Tuning a nanobody against a VapC family toxin

The target is a type II toxin-antitoxin system VapC family toxin from Acidobacteriota: MAAIDTNVLVRLVTRDDAAQAEKADVFVTKHQPVLVTQLSVLELVWVLMSSYGMGKAKVIQVVRALLEMAELDLERPALLEAALETWEGAKADFADCFILETVKAASETPLGAFDATLAKLEGCKRL

The starting binder is a nanobody (VHH): QVQLQESGGGLVQAGGSLRLSCAASGRTPRFKNMGWFRQAPGKEREFVAAVNLIFDVTYNADSVKGRFTISRDNAKNTVSLQMNSLKPEDTAVYYCAATNTLGFSPDDVDYWGQGTQVTVSS

Predicted complex (target, then binder):
């Protein structure tokens, strides 16, 4: 099974470089299903918000679309879906929501947190 | 049996505007891209603009950035191309296109429209 990194995901989603987007399309089509790691999704969310100025709602839509693509095999898709749902209703950032849902899936709550916005979420303990 | 039907072409003076529309009809599959190519006499078909329907993201050829805007009608498998600041070089037959696959090169296109003429006079 082949895999793609964050930059390839960025080209697939934004298509801001036509030549690289075409190469990404060809690679993914030829090798499907292609692995997308949890770390690449986390980095993609950050890049889309920070570098491309996408709003939170749009980024959630994009990641949900990635989850539905037969051409991609996203690592631990149920955990990712839970993180998106938690993030949609939260002021904490996506990385924090993803950490929290990872801890919940392992049955290792509470998650100790210094940050007030994260600590307010169910399953956290403010330190 | 998928059909793509363009509308809105015509003759316009340089600096003017036109709006093209394309509607898909028949038993349409879930397209992955929908958009526009154009072909001037003696030239190959060239990419103009598309919507990636997976991510709901639009993108344009460099030659039309800032002048052409593609948009999607959420209800009907319809895309529109708003063409502003038209130049004589934009004169071409404009083809609606759709793909069932990730790419949007001419070789990737699964369904072509009949084309609509756009003529920009100086």
């Amino acid at each position: 099974m082949a895999a793609i990194d964050t930059n390839v995901l960025v080209r697939l989603v934004t298509r801001d470089d036509a030549a690289q987007a075409e190469k990404a399309d060809v690679f993914v089509t030829k090798h499907q299903p292609v692995l997308v790691t949890q770390l690449s999704v986390l980095e993609l969310v950050w890049v889309l918000m920070s570098s491309y100025g996408m709003g939170k709602a749009k980024v959630i839509q994009v990641v949900r679309a990635l989850l539905e693509m037969a051409e991609l095999d996203l690592e631990r898709p149920a955990l990712l879906e839970a993180a998106l749902e938690t993030w949609e209703g939260a002021k904490a950032d996506f990385a924090d929501c993803f950490i929290l849902e990872t801890v919940k899936a392992a049955s290792e709550t509470p998650l100790g947190a210094f940050d007030a916005t994260l600590a307010k979420l169910e399953g956290c303990k403010r330190l | 049996q998928v059909q793509l039907q363009e509308s809105g072409g015509g003759l316009v003076q340089a600096g003017g505007s036109l709006r093209l529309s394309c509607a898909a009809s028949g038993r349409t599959p879930r397209f992955k891209n929908m958009g526009w190519f154009r072909q001037a006499p003696g030239k190959e078909r060239e990419f103009v603009a598309a919507v990636n329907l997976i991510f709901d993201v639009t993108y344009n050829a460099d030659s039309v950035k800032g002048r052409f805007t593609i948009s999607r009608d959420n209800a009907k498998n319809t895309v529109s191309l708003q063409m502003n600041s038209l130049k004589p070089e934009d004169t071409a037959v404009y083809y609606c296109a759709a793909t069932n696959t990730l790419g949007f090169s001419p070789d990737d296109v699964d369904y072509w429209g009949q084309g609509t003429q756009v003529t920009v006079s100086s």

Numbering runs sequentially along each chain, with no antibody scheme. The site on the target is mostly helical (L12 to T14, D25, V28, T29, K58, Q61, V62, A65, L66, E68), with R15, M54, M69 and E71 in loops. All structures and binding effects here are calculated, and only experiments could confirm them.

At the start, the binder's CDR2 sets F55 among target L12, V13, V62, A65, L66 and M69, while the backbones of F55 and D56 hydrogen-bond to target K58. Binder I54, V57 and Y59 rest on target M69, T14 and R15, respectively. K32 in CDR1 forms a salt bridge with target E71, and L102 in CDR3 lies against target D25, V28 and E71. Each mutant is built on, and compared with, the best design so far, the incumbent.

Mutant 1. Once I54Y/L102Y is made, the binder is predicted to grip the target far more loosely than the incumbent does. Both aliphatic side chains sat against the target, and with tyrosines there the model finds no dependable pose. The rings may be too bulky, but neither swap can be blamed individually.

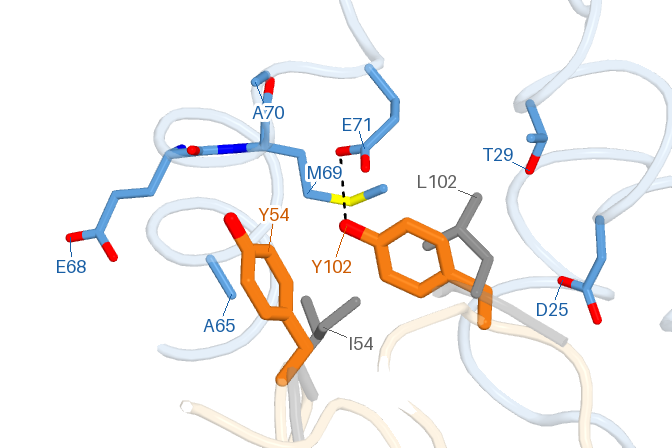
I54Y/L102Y near target D25, T29, A65, M69 and E71, with old side chains in gray, new ones in orange and target residues in blue. Throughout, dashed lines are the polar contacts of just the one model drawn; the text goes by what most predictions agree on, which may be fewer bonds.

Mutant 2. The G103P variant shows much poorer predicted binding. Binder G103 in CDR3 only grazes target D25, yet proline leaves the placement uncertain. The loop may need glycine's small size or backbone freedom.

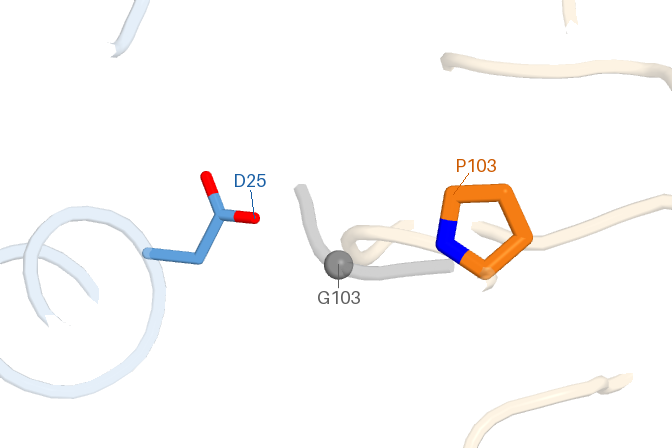
G103P laid onto the earlier design's pose, beside target D25.

Mutant 3. From what the model says, K32R likely enhances binding. The salt bridge to target E71 is present before and after. Arginine's longer reach and flat guanidinium group may engage the carboxylate better. R32 goes into the incumbent.

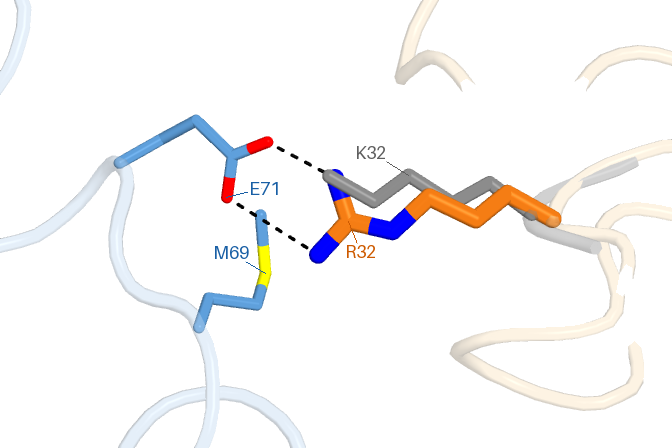
K32R with target M69 and E71.

Mutant 4. With G103P made on the R32 background, the expected grip is far looser. The light touch on target D25 again gives way to an unreliable pose, so the arginine does not rescue this swap.

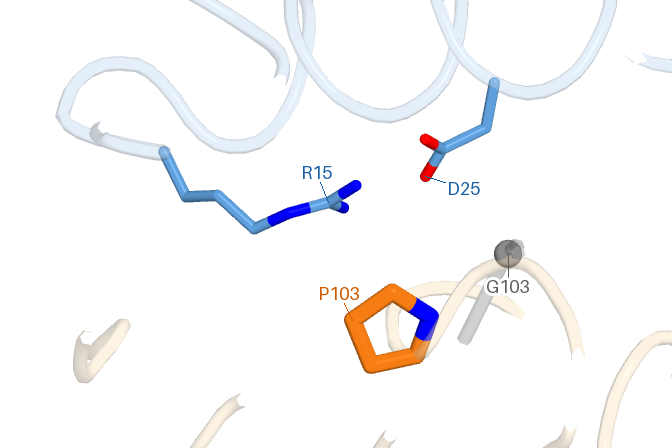
G103P laid onto the earlier design's pose, near target R15 and D25.

Mutant 5. The F31L variant shows poorer computed binding. Neither residue at this CDR1 position keeps a steady hold on the target, but binder N52 loses the contact it has in the incumbent with target R15. Perhaps the phenyl ring supports the binding loops from within the nanobody.

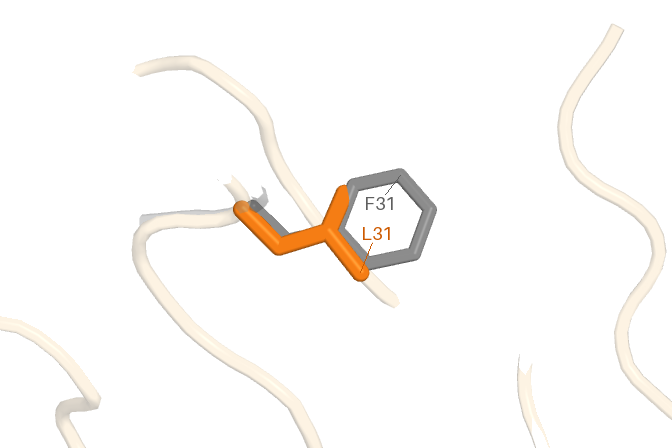
F31L, with no target residue close enough to draw.

Mutant 6. According to the model, I54L likely has little effect on binding. Leucine keeps target M69 and adds A65, while binder N52 leaves target R15 and F55 leaves target L12. The gains and losses may cancel, and the incumbent keeps I54.

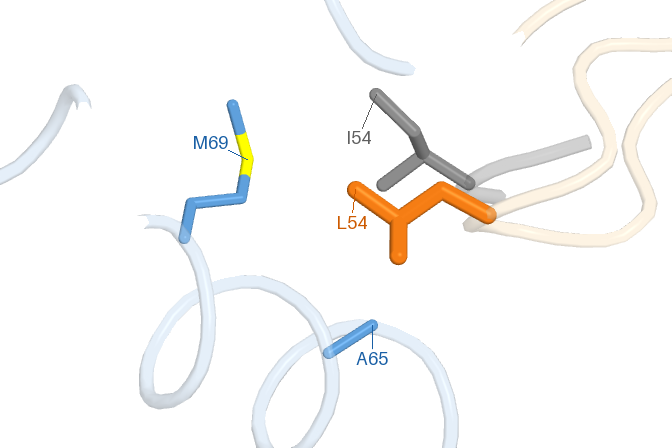
I54L with target A65 and M69.

Mutant 7. Once N52H is made, the binder is predicted to hold on more loosely. Histidine lies against target R15 as asparagine did. Binder I54 gains target A65, V57 gains V13 and D56 forms a salt bridge with K58, while F55 loses L12. Those gains do not explain the decline, though the ring may fit this CDR2 spot less well than a compact amide.

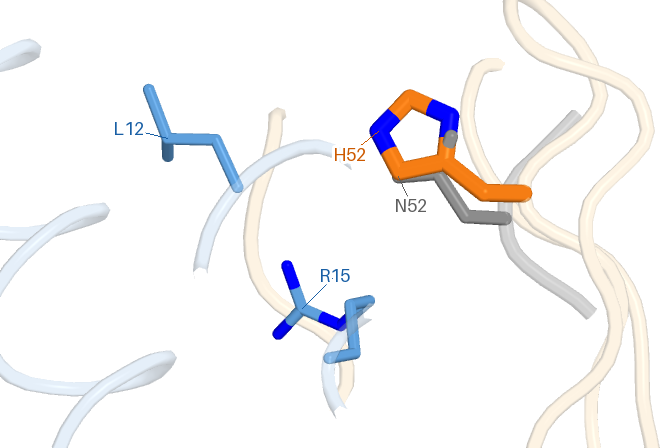
N52H with target L12 and R15.

Mutant 8. The N52D variant shows far poorer modelled binding, with no trustworthy pose. An acid beside target R15 looks attractive on paper. But aspartate lacks asparagine's side-chain hydrogen-bond donor, and its charge may be costly to shield from water, so matching the shape appears insufficient.

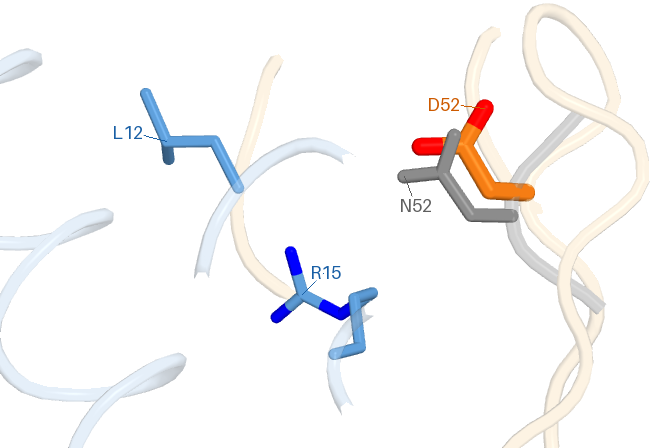
N52D with target L12 and R15.

Mutant 9. The model suggests that I54P enhances binding. Proline gives up isoleucine's packing on target M69 and merely brushes Q61 and A65, and binder F55 loses target L12. In return, binder N52 hydrogen-bonds to the backbone of target L12 and V13, and D56 gains a salt bridge with target K58. Proline probably shapes CDR2 so that its neighbors meet the target better. P54 joins R32 in the incumbent.

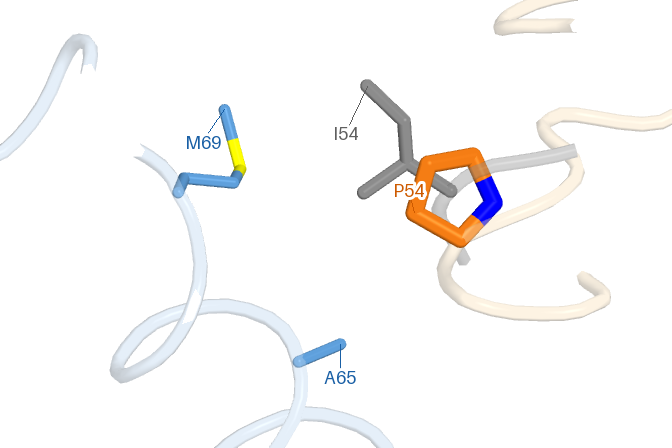
I54P with target A65 and M69.

Mutant 10. With F55H in place, the predicted grip is far looser. Phenylalanine nestles among target V13, V62, A65, L66 and M69, with backbone hydrogen bonds to K58 and Q61, whereas the histidine version has no convincing pose. A smaller, polar ring is probably a poor match for so greasy a pocket.

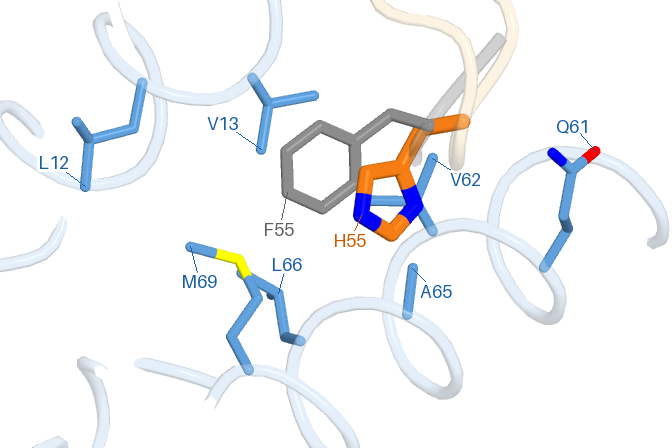
F55H laid onto the earlier design's pose, among target L12, V13, Q61, V62, A65, L66 and M69.

Mutant 11. The Y59R variant shows much poorer predicted binding. Tyrosine both lies against target R15 and hydrogen-bonds to it, while arginine makes no lasting contact, plausibly because like charges repel. Binder N52 also loses its bonds to target L12 and V13, and D56 its backbone bond to K58, although F55 regains L12.

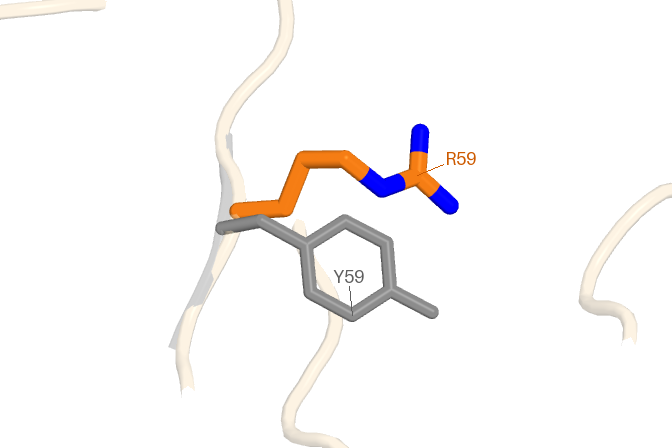
Y59R, with the old binder laid onto the new pose and no target residue close enough to draw.

Mutant 12. From what the model says, R32K/T101S likely diminishes binding. Lysine still pairs with target E71, and CDR3 position 101 has no consistent contact either way. Binder G103 loses a backbone hydrogen bond that it makes to target D25 in the incumbent. The result agrees with the earlier preference for R32, but T101S may contribute too.

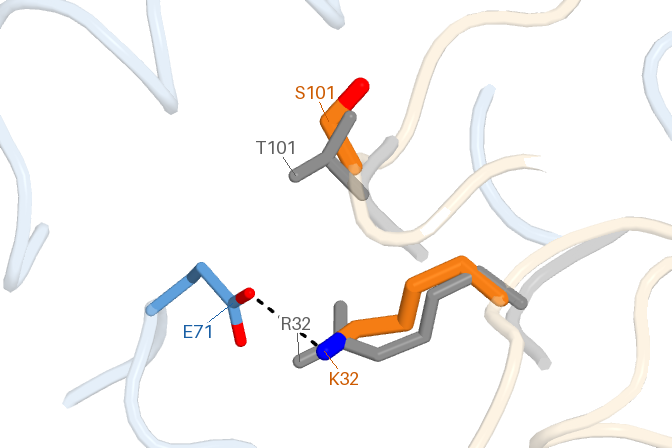
R32K/T101S with target E71.

Mutant 13. Once T58P/T99S is made, the binder is expected to grip more tightly. Position 58 in CDR2 only skims target T14 before and after, and position 99 in CDR3 has no stable contact. The G103 bond to target D25 disappears here too, so it seems dispensable. The contacts do not explain the gain, which may come from loop shape and cannot be assigned to either swap. Both enter the incumbent.

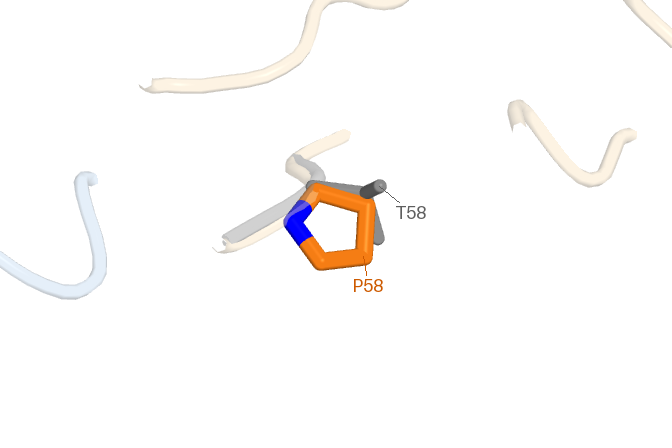
T58P, with no target residue close enough to draw.

Mutant 14. The G103E variant shows poorer computed binding. Glycine lightly touches target R15 and D25, whereas glutamate presses against D25. That brings like charges together, and it may also cost the loop some flexibility.

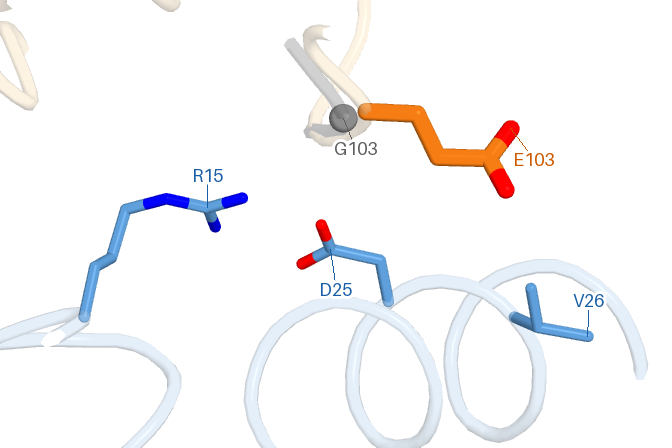
G103E near target R15, D25 and V26.

Mutant 15. On this incumbent, the model says G103P likely diminishes binding sharply. This time there is a pose to read: proline sits against target D25, binder L102 loses target V28, and N52 loses its bond to the backbone of target V13. This fits the idea that a side chain at 103 disturbs how the loops settle.

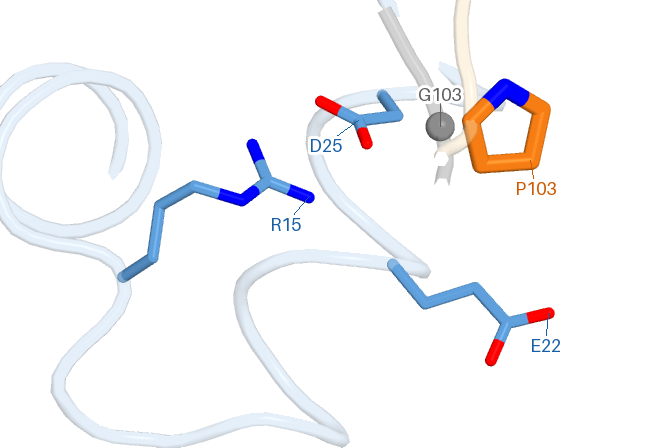
G103P near target R15, E22 and D25.

Mutant 16. With M34I/N52S made, the predicted grip is looser. Position 34 in CDR1 makes no steady target contact as either residue. Serine loses asparagine's bonds to the backbone of target L12 and V13 and only just reaches R15. Binder D56 loses its salt bridge with target K58, while P54 gains M69. Serine may simply be too short, although M34I could share the blame.

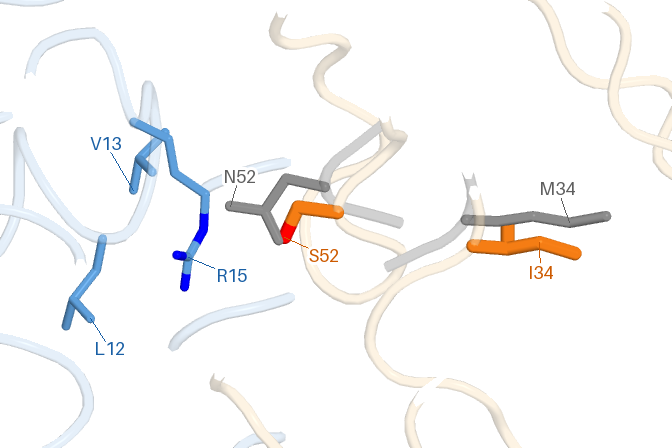
M34I/N52S with target L12, V13 and R15.

The best design overall is mutant 13, which carries K32R/I54P/T58P/T99S. It is predicted to bind far better than the start, and its interface is modelled with confidence: QVQLQESGGGLVQAGGSLRLSCAASGRTPRFRNMGWFRQAPGKEREFVAAVNLPFDVPYNADSVKGRFTISRDNAKNTVSLQMNSLKPEDTAVYYCAASNTLGFSPDDVDYWGQGTQVTVSS

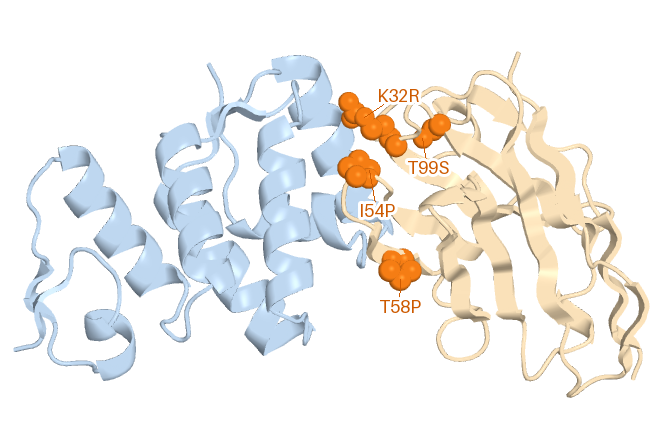
The whole final complex, with the target in pale blue, the binder in pale orange and side chains that differ from the start as orange spheres.

For this target, the predictions favor an interface carried mainly by CDR2. They point to a large nonpolar side chain at binder position 55, where phenylalanine sits among target V13, V62, A65, L66 and M69, with V57 alongside on target V13 and M54. Around that patch, they favor a neutral amide at 52 for the backbone of target L12 and V13, and tyrosine at 59 for target R15. An acid at 56 pairs with target K58, though neither 56 nor 57 is varied here. Proline is preferred at 54, apparently for the shape it gives the loop.

Outside CDR2, the predictions favor arginine at 32 opposite target E71, and the best design keeps the aliphatic L102 on target D25 and V28. Keep G103 and F31, and treat P58/S99 as a pair. The swaps to avoid are a polar ring at 55, a positive charge at 59, histidine or aspartate at 52, proline or glutamate at 103, and tyrosines at 54 and 102 together.